# Minibinder mutants against the tail protein

Target, the tail protein: MALFARTTVETVDFYSEMDPDVTVREVPVDENDPKKGTKKLKDIADGASRFKIGPLDVFLMAHIYDNASKLSGKQGSEEVGIETRMNATNIDAVRFGLRGLPDGFRNRQGQEIKYEVEKRSVNGREYTAVKDSVIDTLGLRLIAEMAEAIKELSEVSADEEKNSASA

Starting binder: NPLLRELFRAIFYKALRQYAETGDAERVFRDFERRFEEAARRFPGDEEEAERLYRRFRRRLRAEVR

Computed backbone of the complex, before any changes:
């Protein structure tokens, strides 16, 4: 009876490529075989802004994409429609997946931005959601970058936990 | 390619909703395969990434639709 579901409340550090204290390098997967391609490494200097992010469960992810599918752009190309829906899923991914702001996070006017949340019920499940006032401070580029990390976490977290059960 | 990844995610979560509503695994996989093939044709030049994403999402769908 005591089998526990894997948690989706874990937090992970996130650093933006737009941060001047973060350097992205591509390194070979295998120095002796360039056909295996490259992978990205982030070099994090002191002073880099540390956000906290976490995965969304499969029910919340499905809800986010279902909501976005209802954004029917009637004219224009399918690519415009995809981008509009992606912007919506990106914002929702950050809304539910942003778990912390850097210390002393400020806007251009020097005002400190506080991490503020509210509870939301989605299809009978309760989730913690970041308030719109916080989301509005991030800008679409940061939101898109952060959302991609959150979406990736939400897609692979179960496979990454294969050794934790032996502890 | 972020648009390719996003379109494949949308197709995957649509398949999960379809299975939750119908319970018809064969139809869900058939529709999933068709939608992925259609989506991949929209991104010529990204065939290798599309194939990796397809295999990833098909494996996940098999795990969820057992």

All structures and outcomes here are computed predictions, and no binding was measured.

## Mutant 1

Q: How does Phe57His + Arg60Ile + Glu64Gln affect binding to the target?

A: Predicted binding improves, and this becomes the baseline. On binder helix 3, His57 hydrogen-bonds to target Glu155, which phenylalanine only leaned against. Position 60 moves from target Glu155 to Asp159, and Gln64 newly grazes target Val58 and Ala158. A polar partner plausibly suits Glu155, but no replacement is isolated.

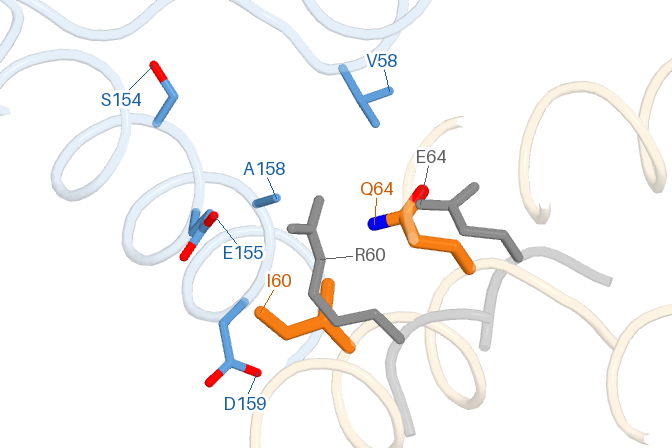
Arg60Ile and Glu64Gln near target Val58, Glu155, Ala158 and Asp159, with old side chains gray, new ones orange and target residues blue. Dashes in these pictures mark polar contacts in a single prediction; the text follows the consensus of the predictions, so the two can differ.

## Mutant 2

Q: Does Arg27Gly + Arg42Leu + His57Phe improve or worsen binding?

A: Neither; the prediction looks neutral, so the baseline stays. On helix 2, position 27 is away from the interface, and Leu42 still touches target Glu78 but loses arginine's salt bridge. Phe57 gives up the hydrogen bond to target Glu155. Both bonds may be dispensable, or offset by binder Gln64's new contacts with target Ala158 and Lys162.

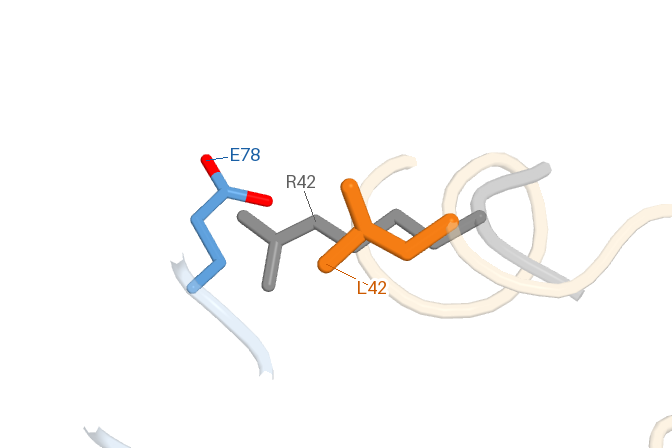
Arg42Leu beside target Glu78.

## Mutant 3

Q: Does Arg9Tyr + Arg42Glu + Glu47Pro bind better or worse than the baseline?

A: Worse; predicted binding drops, and the mutant is discarded. On helix 1, Tyr9 still rests against target Tyr65, Lys151 and Glu155, but lacks arginine's salt bridges to target Glu148, Glu152 and Glu155. Glu42 leaves target Glu78, and Pro47, outside the interface, might strain helix 3. Lost charge pairing is a likely cost.

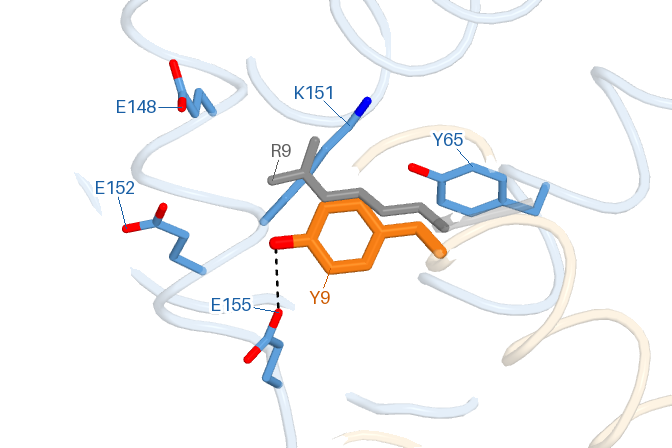
Arg9Tyr with target Tyr65, Glu148, Glu152 and Glu155.

## Mutant 4

Q: Before I order Ala10Phe + Tyr19Leu + Ala63Arg, does it hurt binding?

A: No, it is predicted to help and becomes the baseline. Ala10 on helix 1 reached only target Tyr65, whereas Phe10 also meets Ala68, Ser69, Ile82 and Arg85, apparently filling a hollow. On helix 3, Arg63 keeps alanine's contact with target Lys162, despite their like charges, and adds hydrogen bonds to the target backbone at Ala158 and Asp159. Position 19 stays off the target. Either enlarged side chain could explain the gain.

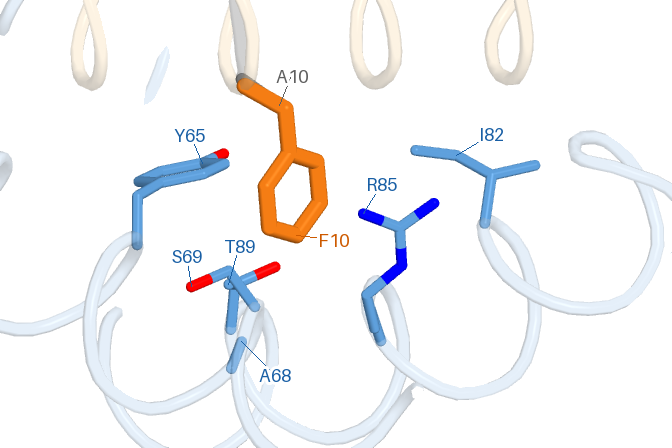
Ala10Phe among target Tyr65, Ala68, Ser69, Ile82 and Arg85.

## Mutant 5

Q: Would Arg56Met + Arg59Tyr disrupt binding?

A: Yes, severely in the prediction, so the baseline stands. On helix 3, Arg56 formed salt bridges with target Glu152 and Glu155, and Arg59 with Asp159. Met56 merely touches target Glu155, while Tyr59 turns to Lys162. Binder Ile60 and Arg63 also lose contacts with target Asp159. This acidic stretch seems to need positive partners.

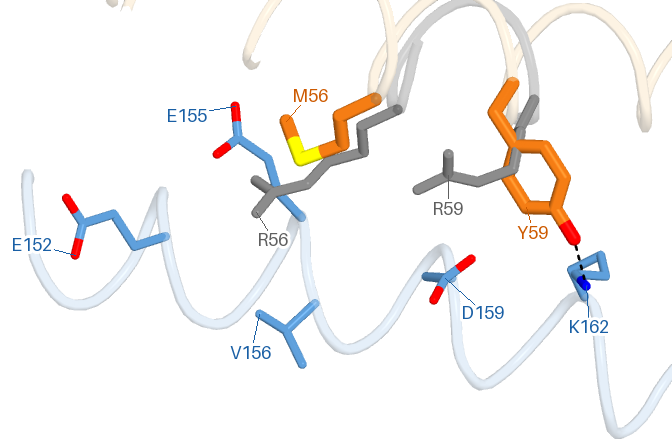
Arg56Met and Arg59Tyr facing target Glu152, Glu155, Asp159 and Lys162.

## Mutant 6

Q: Is Leu3Tyr + Ala50Val better, worse or the same for binding?

A: Better, as modelled, and it becomes the baseline. Near the start of helix 1, Leu3 only brushed target Ile82, Glu83 and Met86; Tyr3 settles against them. The larger ring probably covers this partly nonpolar patch more fully. Position 50 makes no lasting target contact, though valine could contribute through the binder's fold.

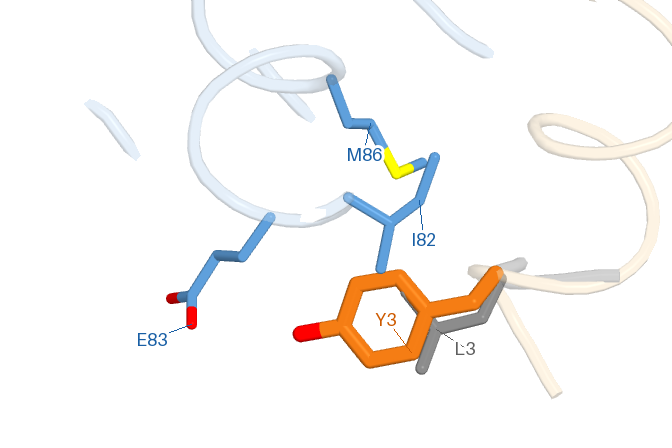
Leu3Tyr beside target Ile82, Glu83 and Met86.

## Mutant 7

Q: What is the effect of Tyr3Val + Leu53Tyr + Arg59Phe on binding?

A: Predicted binding suffers badly, and the baseline is kept. The small Val3 reaches target Ile82 but loses Glu83 and Met86. Phe59 only skims target Asp159, whose salt bridges to binder positions 59 and 63 disappear. On helix 3, Tyr53 gains a hydrogen bond to target Glu152, apparently too little to compensate.

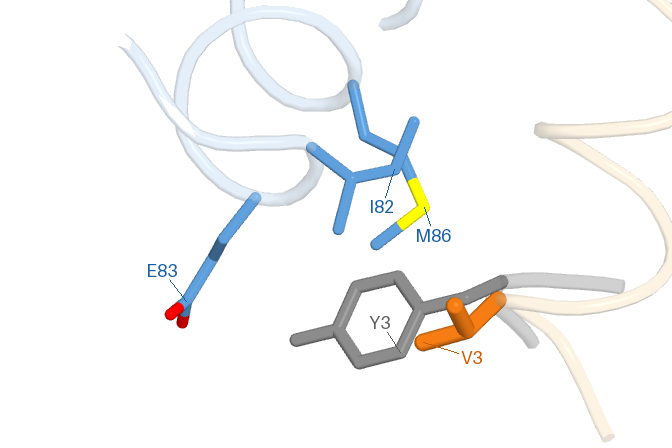
Tyr3Val beside target Ile82, Glu83 and Met86.

## Mutant 8

Q: Does Arg17Lys + Ile60Asn + Arg63Met improve or worsen binding?

A: It worsens predicted binding and is set aside. On helix 1, Lys17 preserves the salt bridge to target Asp66 but loses arginine's backbone hydrogen bond to Ala62. Asn60 trades contact with target Ala158 and Asp159 for a hydrogen bond to Glu155's backbone, and Met63 disengages. Arginine's ability to supply both charge and several hydrogen bonds may matter at 17 and 63.

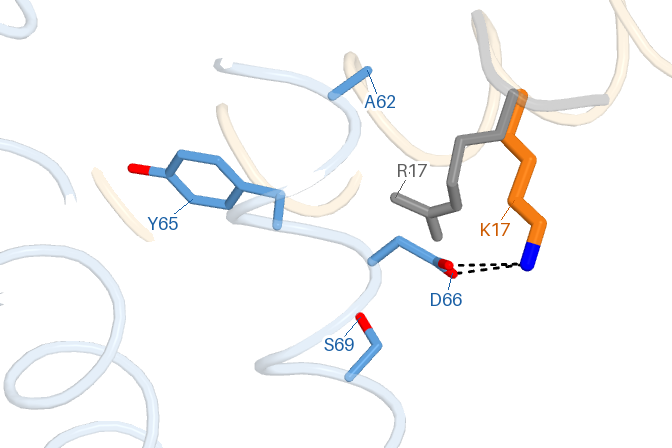
Arg17Lys near target Ala62 and Asp66.

## Mutant 9

Q: Would Arg9His + Arg56Tyr + Ile60His bind better or worse than the baseline?

A: Far worse, by prediction, so the baseline holds. His9 hydrogen-bonds to target Tyr65 but forms no salt bridges to Glu148 or Glu155. Tyr56 and His60 leave their acidic neighbours for target Val156, and the whole binder shifts. Histidine is mostly uncharged at neutral pH, so the mutant probably lacks the charges that held the binder in position.

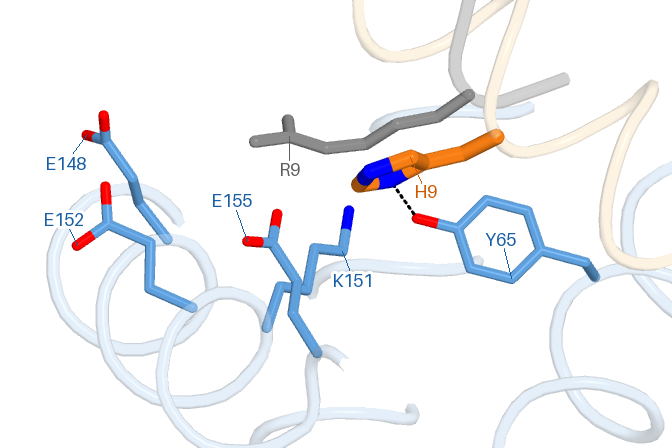
Arg9His with target Tyr65, Glu148 and Glu155.

## Mutant 10

Q: Before I order Tyr3Lys + Tyr13Arg + Leu53Asp, does it hurt binding?

A: Yes, predicted binding suffers heavily; the baseline remains. Lys3 pairs with target Glu83 but abandons the nonpolar Ile82 and Met86. On helix 1, Arg13 retains tyrosine's contacts with target Met61, Ala62 and Tyr65, though burying a charge there may be costly. Asp53 loses leucine's light touch on target Glu155, perhaps through repulsion.

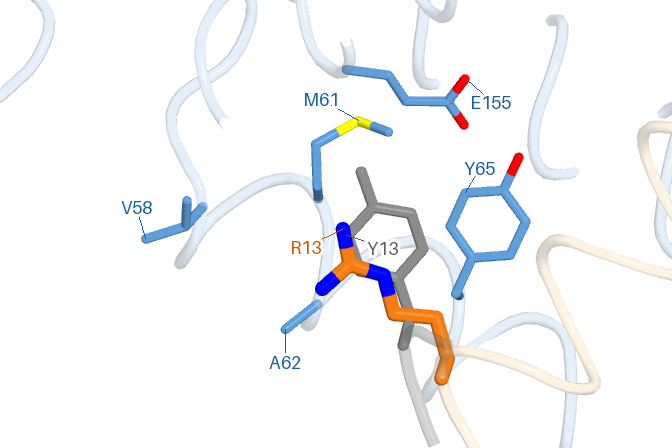
Tyr13Arg against target Met61, Ala62 and Tyr65.

## Mutant 11

Q: Would Tyr3Trp + Phe10His + Arg17Trp disrupt binding?

A: Yes, modelled binding weakens, and the mutant is dropped. Trp3 keeps target Ile82 and Met86, exchanging Glu83 for Glu79. His10 hydrogen-bonds to target Arg85 but loses Ala68, Ser69 and Ile82, suggesting that a smaller, polar ring fills the hollow poorly. Trp17 still touches target Ala62, without the backbone hydrogen bond or the Asp66 salt bridge.

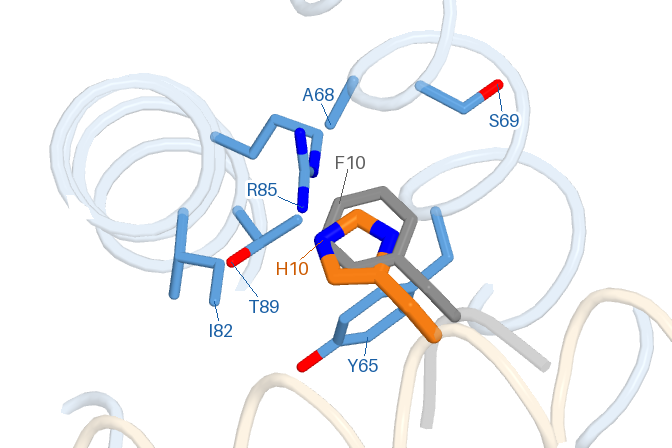
Phe10His among target Tyr65, Ala68, Ser69, Ile82 and Arg85.

## Mutant 12

Q: Is Arg9Asn + Arg59His better, worse or the same for binding?

A: Much worse, as computed, and it is not carried forward. Asn9 hydrogen-bonds to target Tyr65 and Glu155, and His59 to target Asp159 and Asn163, but both lose their salt bridges. Binder Arg5 swings from target Glu148 to Glu152 and Glu155. Neutral hydrogen bonds appear to be poor substitutes for charge here.

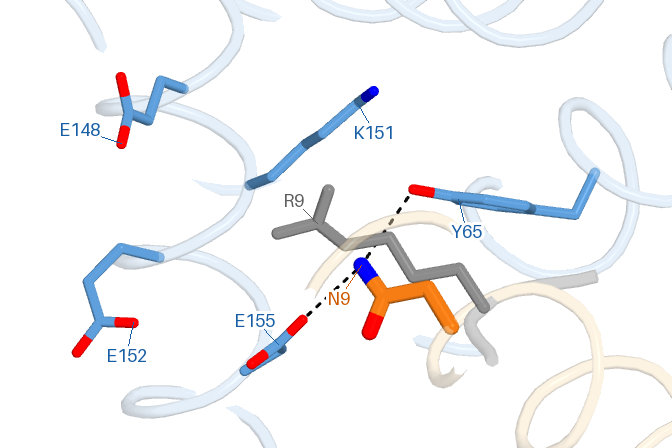
Arg9Asn with target Tyr65, Glu148 and Glu155.

## Mutant 13

Q: How does Pro2Lys + Phe36Lys + Asp46Glu affect binding?

A: Predicted binding suffers, leaving the baseline in place. Pro2 only grazed target Met86, and none of the new residues holds a target contact, so direct contacts explain little. Lys36 might unsettle helix 2's packing, while Glu46 lies in a loop. Elsewhere, binder Glu6 and Phe10 slip off target Ile82.

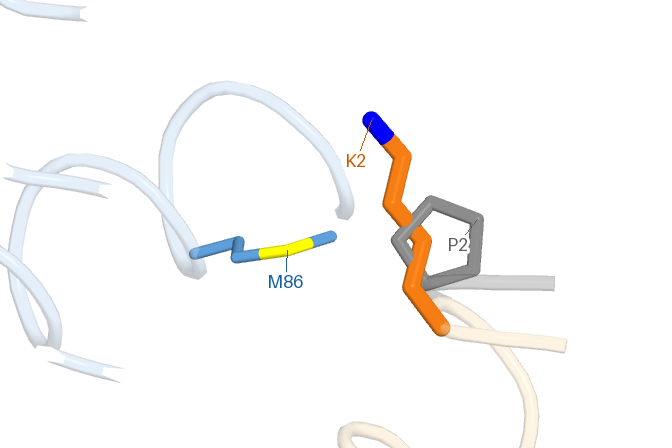
Pro2Lys near target Met86.

## Mutant 14

Q: Does Arg9Lys + Phe10Ile + Leu53Asn improve or worsen binding?

A: It greatly worsens predicted binding, so the baseline stays. Lys9 keeps the salt bridge to target Glu155 but not Glu148. Ile10 touches only target Tyr65, and Asn53 no longer brushes Glu155. Positive charge at 9 and a hydrophobic residue at 10 may not suffice without the right reach and shape.

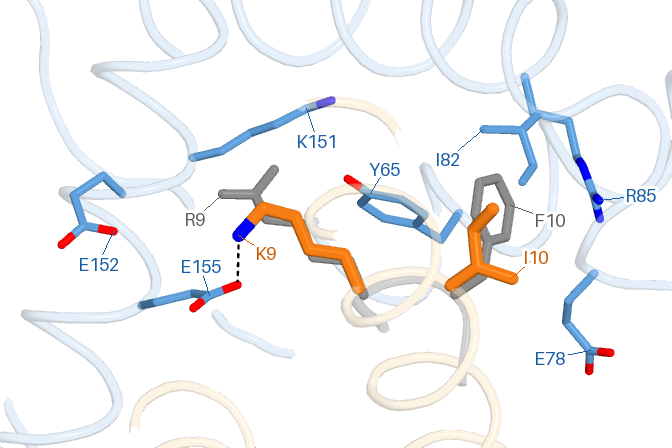
Arg9Lys and Phe10Ile with target Tyr65, Ile82, Arg85 and Glu155.

## Mutant 15

Q: Does Glu6Asp + Phe10Gln + Arg63Leu bind better or worse than the baseline?

A: Worse; expected binding drops, and the mutant is left behind. On helix 1, the shorter Asp6 keeps its bonds to target Tyr65 and Lys151 but loses Thr89 and Ile82. Gln10 retains only target Tyr65. Leu63 touches target Lys162 but cannot bond to Asp159. Each replacement sheds contacts, so the cost may be shared.

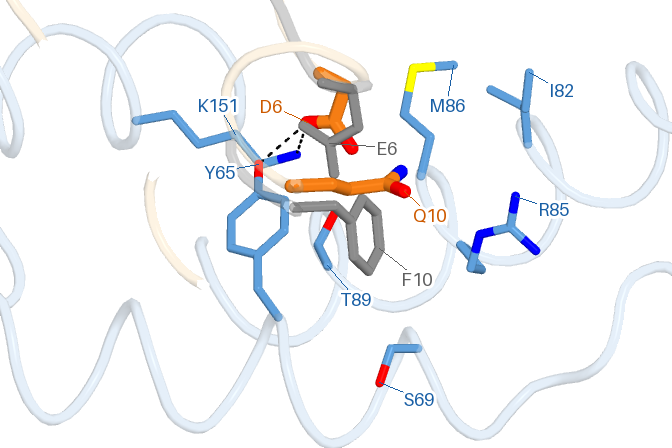
Glu6Asp and Phe10Gln with target Tyr65, Ile82, Thr89 and Lys151.

## Mutant 16

Q: Before I order Pro2Phe + Arg9Tyr + Arg63Asp, does it hurt binding?

A: Yes, predicted binding falls sharply, and the baseline is retained. Phe2 spreads beyond target Met86 to Asn90, Glu148 and Lys151. However, Tyr9 replaces its salt bridges with a hydrogen bond to target Glu155, and Asp63 loses target Asp159, whose charge it now shares. The added surface apparently cannot offset the lost arginines.

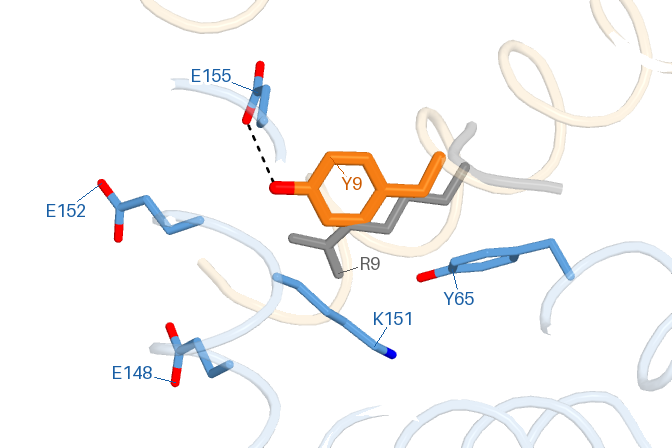
Arg9Tyr with target Tyr65, Glu148, Lys151 and Glu155.

## What this target wants

The best design is mutant 6, which also carries the replacements from mutants 1 and 4. It is predicted to bind far better than the start, with a confidently modelled interface.

Final binder: NPYLRELFRFIFYKALRQLAETGDAERVFRDFERRFEEAARRFPGDEEEVERLYRRHRRILRRQVR

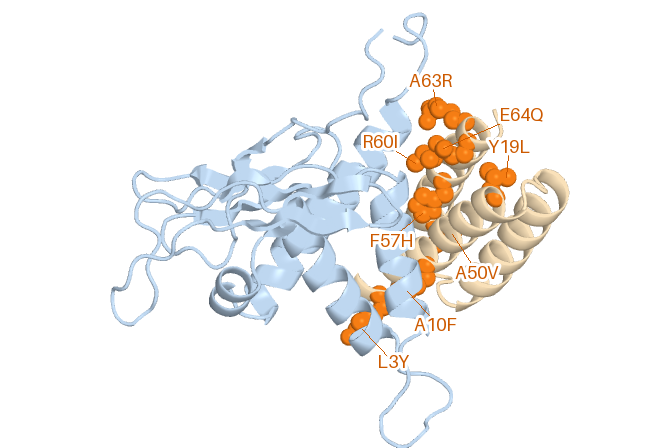
The final complex, with the target pale blue, the binder pale orange and side chains that differ from the start as orange spheres.

On helix 1, the predictions favor aromatic rings: Tyr3 over target Ile82 and Met86, Phe10 between target Tyr65 and Ile82, and Tyr13 against target Met61 and Ala62. Binder Glu6 supplies the reach to bond with target Tyr65, Thr89 and Lys151.

They also favor arginines opposite the target's acids: binder Arg5 and Arg9 at Glu148, Arg9 and Arg56 at Glu155, Arg17 at Asp66, and Arg59 and Arg63 at Asp159. Binder Ile60 adds packing against target Ala158 and Asp159, while His57's hydrogen bond looks less essential.

The predictions discourage removing those arginines, even for lysine, placing smaller or charged residues at the aromatic sites, and putting acids opposite the acidic stretch. Every mutant changes several residues, so these preferences are inferred from combinations.